User: The target is the Tol-pal system-associated acyl-CoA thioesterase from Gammaproteobacteria.

Target sequence: MATDSPFIWTVRVYYEDTDCGGVVYHTAYLRFMERARTEWLRKYGFEQDSLLRDNILFAVHSLEVQYHRPARFNDLLEVSVEIDCKTPASLTFAQKIQHSEFDSLLCSARVKVVCLSADRFRPCKMPASINKEIFGEY

Starting minibinder: SKYSEEDRELVERYLKVIAKIAEEEFKPVFERYASVARRFMRGEASYEEVREAYKAVMRLAAENKYSEKYVSFVSALERLSDLLDRLERAAANQ

The two are predicted to dock like this:
């Protein structure tokens, strides 16, 4: 029983997320995915403010995105978060954005984030607590 | 002072991180926001001044740019704005 359902964060599209034609901006998908990763981390008890107080910052290193179909104003979206791989200083997320009603894939991405020391802005190992709470529970 | 040392340090860390990730076109307007935010934490600026400075950065950021740095900048700025809002509300309930 090692297989889990991915973490899902639900987002409603508002007009501020869309262009004048009611179609979601490409950067809005990136923002939805970033919110989902933030809430995924919060689920395990790790808040960005607390991590930053402890001199830990996660920063996006690279991103691969495919835009399959547009989302529109007032759509309800499901944003998934899965870990594709990790190193001592990085996490690579696999994320999808699907329409909740029609179950259609709108956007997919691989996002590599790097753990940095906030004061020096240099790669550092993730805290032992993150490794324990998120990865050691299996 | 009105805010704890821990909160002042957190705000300063946010400001330094955001300054580090800001693209050149955002740096002047962000530095004006940073100045107001620092004054706010010292009791030398109102929260309304903070909100107006925030709006100025966000107006410039309203141009959509497809980069991870833009998303990270806006996300970090939104988190700092939320922190300052929560600090203001907590102080008002004293």
């Amino acid at each position: 029983m090692a297989t889990d359902s991915p973490f899902i964060w639900t987002v409603r599209v508002y007009y501020e997320d869309t262009d004048c034609g009611g179609v979601v901006y490409h950067t809005a998908y990136l923002r939805f995915m970033e919110r989902a990763r933030t809430e995924w981390l919060r689920k395990y008890g790790f808040e960005q403010d607390s991590l930053l107080r402890d001199n830990i910052l996660f920063a996006v290193h690279s991103l691969e995105v495919q835009y399959h179909r547009p989302a529109r104003f007032n759509d309800l979206l499901e944003v998934s978060v899965e870990i594709d791989c990790k190193t001592p200083a990085s996490l690579t997320f696999a994320q999808k954005i699907q329409h909740s009603e029609f179950d259609s894939l709108l956007c997919s991405a691989r996002v590599k984030v790097v753990c940095l020391s906030a004061d020096r802005f240099r790669p550092c190992k993730m805290p032992a607590s993150i490794n324990k709470e998120i990865f050691g529970e299996y | 002072s009105k805010y704890s040392e821990e909160d002042r340090e957190l705000v300063e860390r946010y400001l330094k991180v955001i300054a580090k990730i800001a693209e050149e076109e955002f740096k002047p307007v962000f530095e004006r926001y940073a100045s107001v935010a620092r004054r706010f934490m010292r009791g030398e600026a109102s929260y309304e001044e903070v909100r107006e400075a925030y709006k100025a950065v966000m107006r410039l950021a309203a141009e959509n740019k497809y980069s991870e740095k833009y998303v990270s900048f806006v996300s970090a700025l939104e988190r700092l704005s939320d922190l300052l809002d929560r600090l203001e509300r907590a102080a008002a309930n004293q």

All structures and binding outcomes here are computational predictions, and none has been measured.

The first step mutates the binder's helix 1: Arg13→Trp, Val17→Phe and Ile21→Tyr. What happens?

Advisor: The result is expected to be a much weaker binder. In the starting design, Arg13 hydrogen-bonds to the backbone of target Leu52 and Arg53, while Val17 and Ile21 rest against target Leu57 and Phe121. The variant cannot be placed reliably; so much aromatic bulk may crowd this face. The start remains the working design.

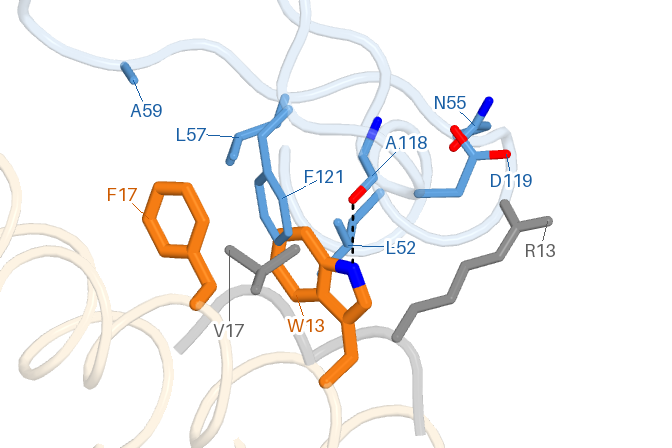
Arg13→Trp and Val17→Phe near target Leu52, Leu57 and Phe121, with old side chains gray, new ones orange and target residues blue. Only one of the repeated predictions is pictured each time, with dashes for its possible hydrogen bonds; only those that persist from model to model count as bonds in the text.

User: What about Tyr66→Ile in the binder's loop, with Val71→Ile and Ser75→Ala in helix 4?

Advisor: These are predicted to be harmless, with no clear gain, and are not kept. Position 66 trades target His26 for Thr27, and Ile71 holds target Leu30 but leaves Arg31. Ala75 has no hydroxyl for the hydrogen bond to target Glu34, which suggests that bond is dispensable here.

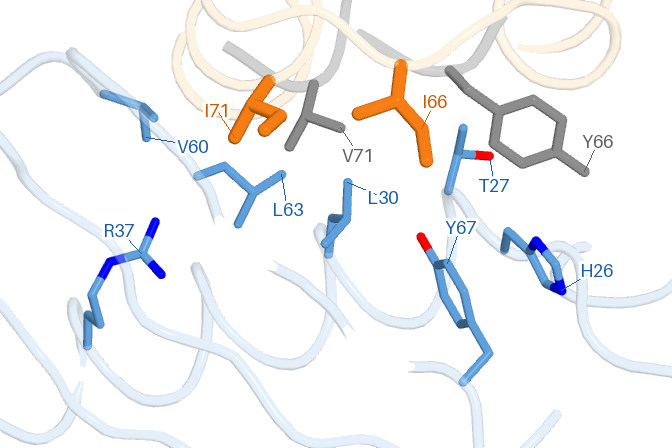
Val71→Ile and Tyr66→Ile beside target His26, Thr27 and Leu30.

User: And Val17→Ala with Glu68→Arg?

Advisor: This pair is predicted to be very harmful, and leaves the binding geometry uncertain. Alanine offers less nonpolar surface than the valine that covers target Leu57. The other mutation reverses a helix 4 charge that only grazes target Leu63. Either could be responsible.

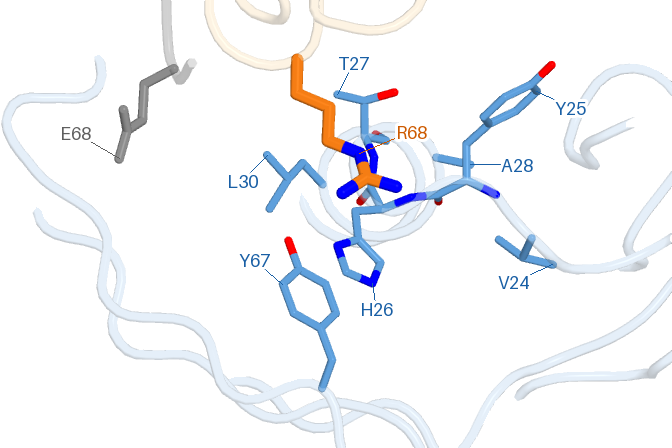
Glu68→Arg, overlaid on the earlier pose, near target His26, Thr27 and Leu30.

User: How do Glu6→Leu and Asp7→Glu fare, early in helix 1?

Advisor: They are expected to make a weaker binder. Both original residues engage target Arg53, Glu6 through a backbone hydrogen bond and Asp7 through a salt bridge. No dependable pose emerges, but removing one acid and lengthening the other could spoil the fit to that arginine.

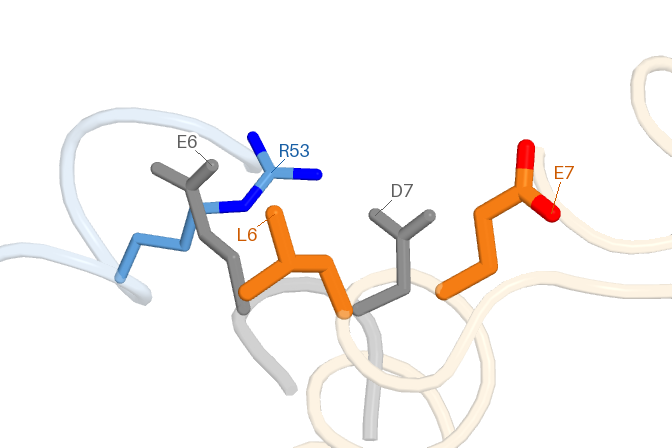
Glu6→Leu and Asp7→Glu next to target Arg53.

User: Suppose the step is Glu6→Pro with Arg86→Ile.

Advisor: A much weaker binder is expected, with no trustworthy placement. Position 6 again loses its acid near target Arg53, and proline restricts the backbone. Binder Arg86, in helix 4, has no persistent target contact to lose, so the contacts leave the size of the drop unexplained.

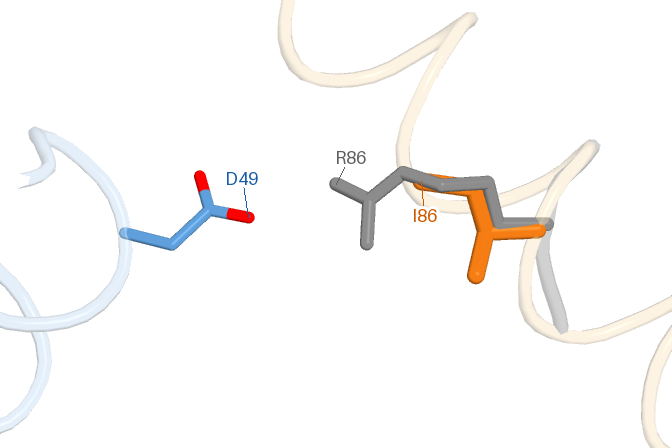
Arg86→Ile, overlaid on the earlier pose, near target Asp49.

User: What comes of Arg13→Leu, Lys20→Ser and Tyr66→Trp?

Advisor: The combination is predicted to be harmful. Leu13 still meets target Leu52 but cannot make arginine's hydrogen bonds to the target backbone. Short Ser20 hardly reaches target Phe121, which the lysine lies against, and Trp66 moves from target His26 to Thr27. Binder Glu78 also ends up near target Glu34, where like charges may repel.

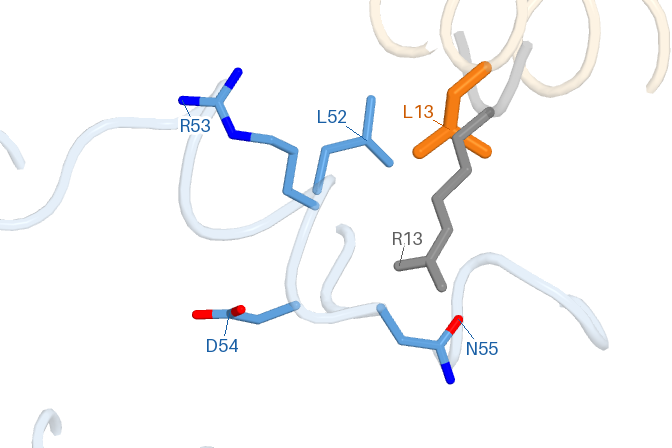
Arg13→Leu beside target Leu52, Arg53 and Asn55.

User: What if Arg13→Leu comes with Tyr14→Trp instead?

Advisor: That is predicted to be harmless, though no better, so the working design stays. Trp14 preserves tyrosine's hydrogen bond to target Asp49 and lies against target Gln48 and Leu52. Leu13 loses the same bonds as before and the same acids approach each other, so the previous drop may owe more to Ser20 or Trp66, unless Trp14 compensates here.

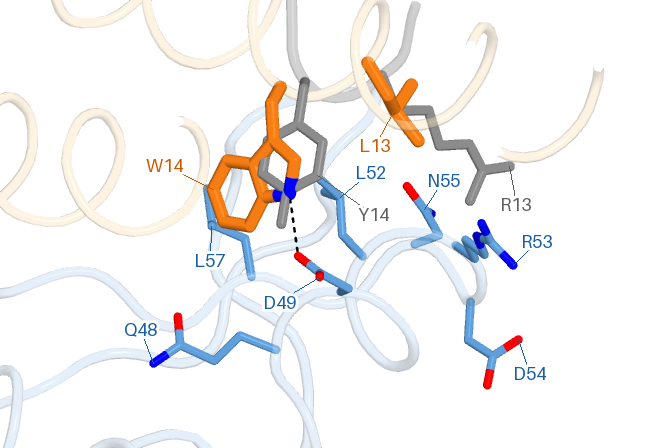
Tyr14→Trp and Arg13→Leu around target Gln48, Asp49 and Leu52.

User: How about Leu10→Tyr and Tyr14→Phe?

Advisor: These are predicted to be very harmful, and the variant has no reliable pose. Binder Leu10 nestles among target Asp49, Leu52 and Arg53, where tyrosine may be too large. Phenylalanine at 14 keeps a ring but, unlike tyrosine or tryptophan, cannot donate a hydrogen bond to target Asp49.

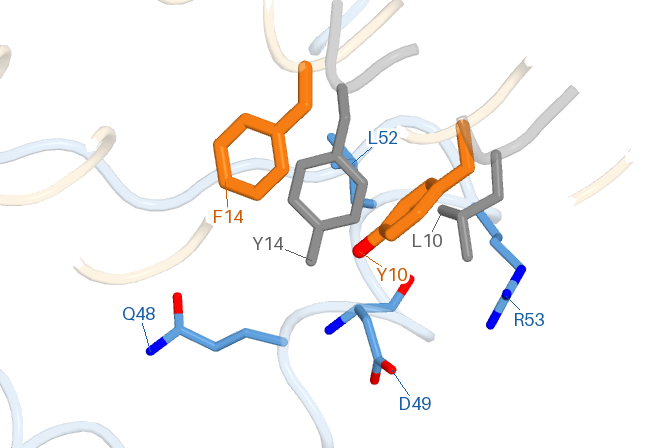
Leu10→Tyr and Tyr14→Phe facing target Asp49, Leu52 and Arg53.

User: Take Leu10→Ile, Val71→Glu and Arg79→Leu together.

Advisor: The variant is expected to be a much weaker binder, and where it sits is unclear. Glu71 brings a charge to a spot that touches nonpolar target Leu30. Leu79 cannot reproduce arginine's salt bridge to target Glu34 or its hydrogen bond to Thr38. Ile10 also reshapes a helix 1 contact, so the blame cannot be assigned.

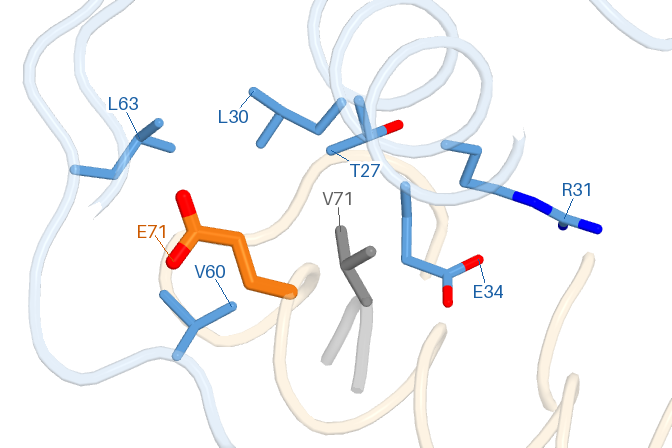
Val71→Glu, overlaid on the earlier pose, near target Leu30, Arg31 and Glu34.

User: And Leu10→Glu with Tyr14→Asn?

Advisor: The pair is predicted to be very harmful. Both original side chains cover target Leu52, and these polar replacements would shield it poorly. Glu10 might also repel target Asp49. This is inference, since the variant finds no convincing pose.

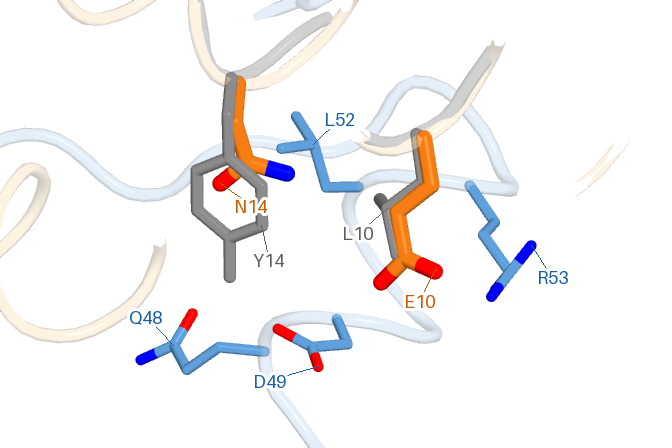
Leu10→Glu and Tyr14→Asn, overlaid on the earlier pose, by target Asp49, Leu52 and Arg53.

User: What do Glu6→Pro, Arg13→Lys and Lys65→Ile do?

Advisor: They are expected to give a weaker binder. Pro6 retains the backbone hydrogen bond to target Arg53. Lys13 bonds to that residue's backbone too, but no longer to target Leu52's, and Ile65 gives up the loop's faint touch on target Thr27. Binder Ser75 also loses its bond to target Glu34. Small losses may be adding up.

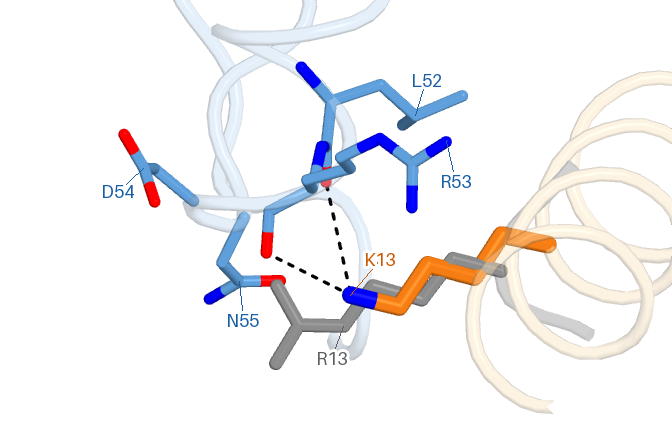
Arg13→Lys alongside target Leu52, Arg53 and Asn55.

User: What about Lys55→Arg in helix 3 and Leu84→Met in helix 4?

Advisor: These are predicted to be helpful, and the variant becomes the working design. Neither position contacts the target consistently, before or after, so the interface does not explain the gain. An effect on the binder's own helical bundle is possible.

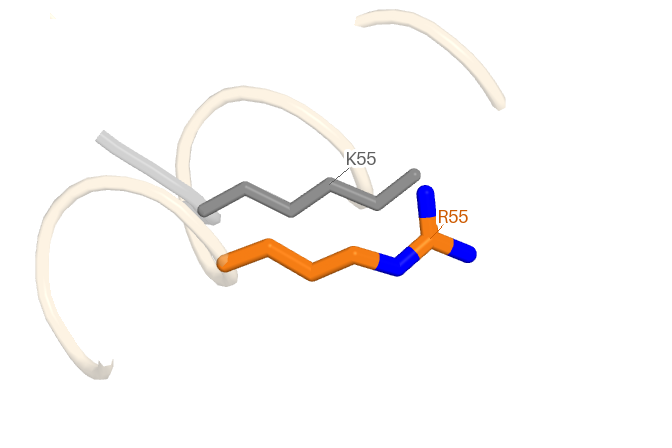
Lys55→Arg, with no target residue close enough to be drawn.

User: On that design, how do Val71→Ile and Arg79→Leu fare?

Advisor: A weaker binder is expected. Ile71 reaches target Leu30, Val60 and Leu63, but Leu79 keeps only a contact with target Gln48, losing the salt bridge to Glu34 and the hydrogen bond to Thr38. Since Ile71 was tolerated in an earlier combination, losing the arginine is the likelier cause.

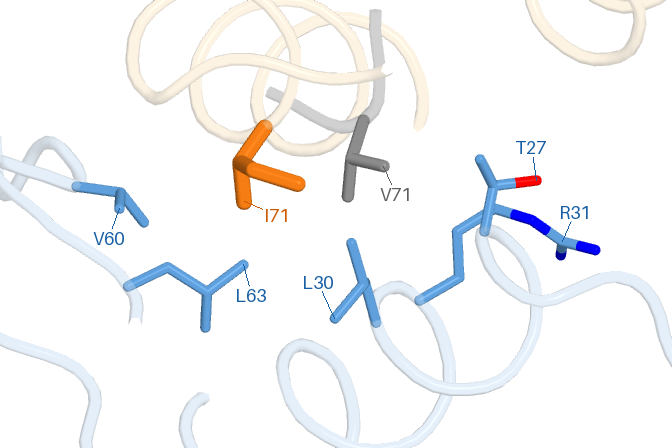
Val71→Ile among target Leu30, Val60 and Leu63.

User: And Lys20→Ser with Tyr66→Phe?

Advisor: This step is predicted to be very harmful. Ser20 loses hold of target Phe121, and Phe66 drops the tyrosine's marginal contact with target Thr27. Farther off, binder Ser75 and Arg79 lose their hydrogen bonds to target Glu34 and Thr38. Both variants containing Ser20 suffer, hinting that this position needs a longer side chain.

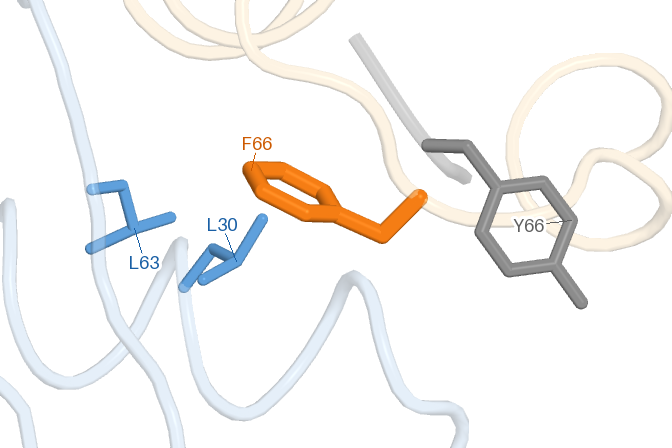
Tyr66→Phe near target Leu30 and Leu63, with the old binder overlaid on the new pose.

User: What happens with Ser67→Val, Val71→Ala and Val74→Ile, all in helix 4?

Advisor: The variant is expected to be a much stronger binder and becomes the working design. Whereas Ser67 just brushes target Thr27, Val67 sits against target His26, Thr27 and Leu30. Ile74 moves from target Arg31 to Thr27 and Leu30, while Ala71 leaves target Leu30 and Arg31 for Leu63.

The pose shifts, and binder Arg51 gains a salt bridge to target Glu16. Larger nonpolar groups flanking a smaller one may seat the helix better, although no mutation can be credited alone.

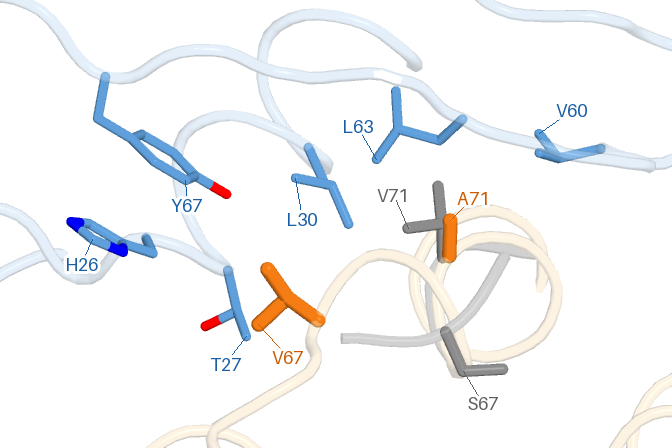
Val71→Ala and Ser67→Val by target His26, Thr27, Leu30 and Leu63, with the old binder overlaid on the new pose.

User: How about Ala61→Ile in helix 3 and Ser72→Ala in helix 4?

Advisor: They are predicted to be helpful and join the working design. Ala72 gives up serine's hydrogen bond to the backbone of target Val60 but stays against that residue, so a small nonpolar group seems sufficient. Ile61, like the alanine, only skims target Thr27. The gain may be indirect: binder Val17 now reaches target Ala118, and binder Met58 meets target Thr27.

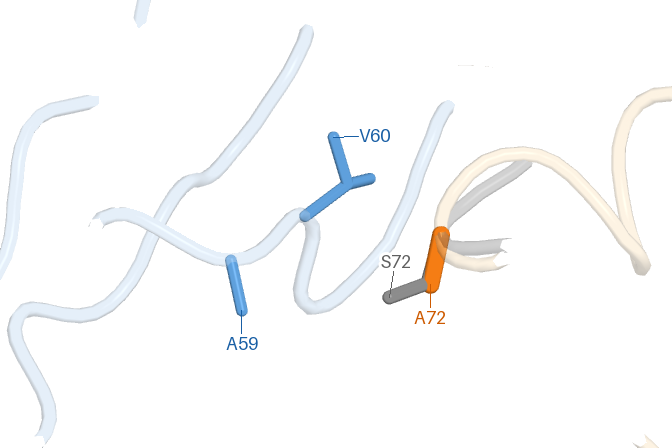
Ser72→Ala next to target Ala59 and Val60.

User: What follows from Val17→Thr and Arg79→Gln?

Advisor: A much weaker binder is expected. The more polar Thr17 leaves target Leu57 and Ala118 for Phe121. Neutral Gln79 keeps arginine's hydrogen bond to the backbone of target Phe58, but loses the salt bridge to Glu34 and the bond to Gln48. The binder shifts, and its Asp7 and Leu10 part from target Arg53, suggesting that both helices lose anchorage.

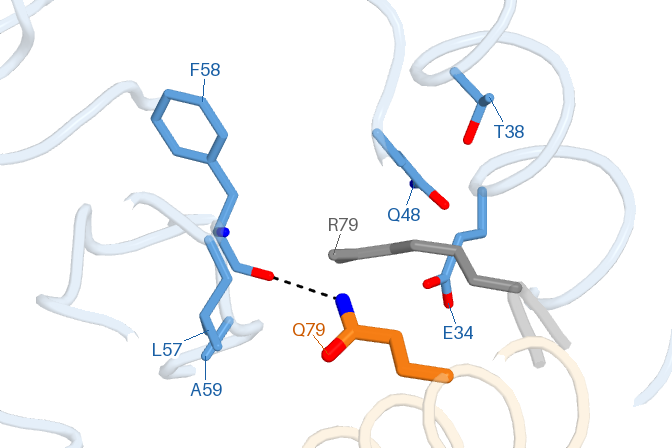
Arg79→Gln near target Glu34, Gln48 and Phe58.

User: And Leu10→Val with Arg79→Val?

Advisor: These are predicted to be harmful. Val10 keeps leucine's neighbors, target Asp49, Leu52 and Arg53. Val79 still touches target Glu34 and Gln48 but can form neither the salt bridge nor arginine's hydrogen bonds, so contact alone seems insufficient there. Binder Tyr14 also shifts its hydrogen bond from target Asp49 to the Gln48 backbone.

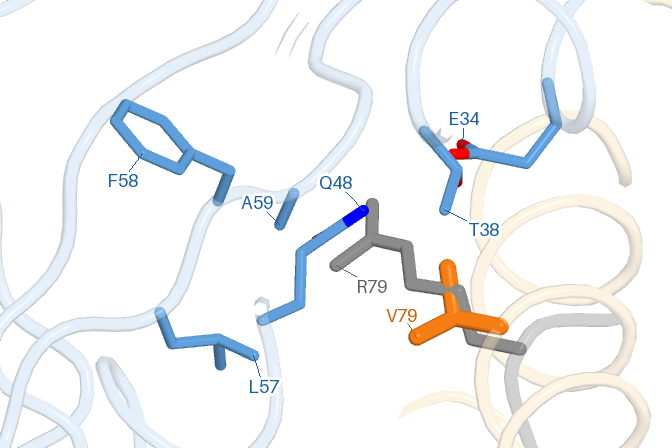
Arg79→Val facing target Glu34, Gln48 and Phe58.

User: What about Arg51→Glu in helix 3, with Val67→Ile?

Advisor: The result is expected to be a weaker binder, so neither is kept. Ile67 holds target His26 and Thr27 and adds Leu30, but Glu51 forfeits the salt bridge to target Glu16. The charge reversal is the more plausible cause, though binder Met58 also loses target Thr27.

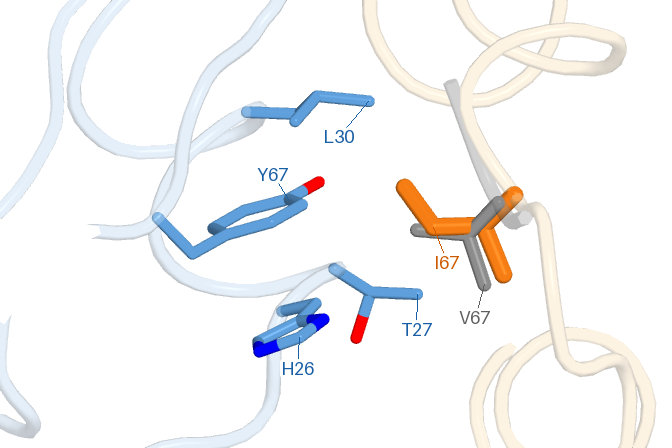
Val67→Ile beside target His26, Thr27 and Leu30.

User: Which design is best overall?

Advisor: The one carrying Lys55→Arg, Ala61→Ile, Ser67→Val, Val71→Ala, Ser72→Ala, Val74→Ile and Leu84→Met. It is expected to be a much stronger binder than the start, and its interface is modelled with confidence.

Final sequence: SKYSEEDRELVERYLKVIAKIAEEEFKPVFERYASVARRFMRGEASYEEVREAYRAVMRLIAENKYVEKYAAFISALERLSDLMDRLERAAANQ

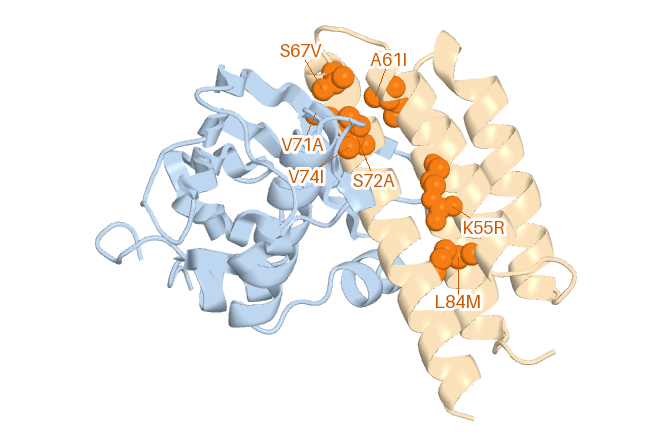
The final complex, with the target pale blue, the binder pale orange and side chains that differ from the start as orange spheres.

User: What does this target want from a binder?

Advisor: Along helix 4, the predictions favor a nonpolar face with well-matched sizes: Val67 and Ile74 over the target's His26, Thr27 and Leu30 patch, and small alanines at 71 and 72 against target Leu63 and Val60. Complementary charges surround it. Binder Arg79 pairs with target Glu34, Arg51 with target Glu16, Glu78 with target Arg31 and Arg35, and Arg86 with target Asp49.

On helix 1, they favor Asp7 for target Arg53, medium aliphatic residues at 10, 17 and 21 for target Leu52, Leu57 and Phe121, and a long side chain at 20. Position 14 suits an aromatic that can hydrogen-bond to target Asp49. Arg13 bonds to the target backbone, though leucine is tolerated alongside Trp14.

The predictions disfavor extra aromatic bulk at 10 and 17, small or polar replacements at 17 and 20, acids at 10, 51 and 71, and the loss of Glu6 or Arg79. Because the mutations come in groups, each of these single-position preferences remains an inference.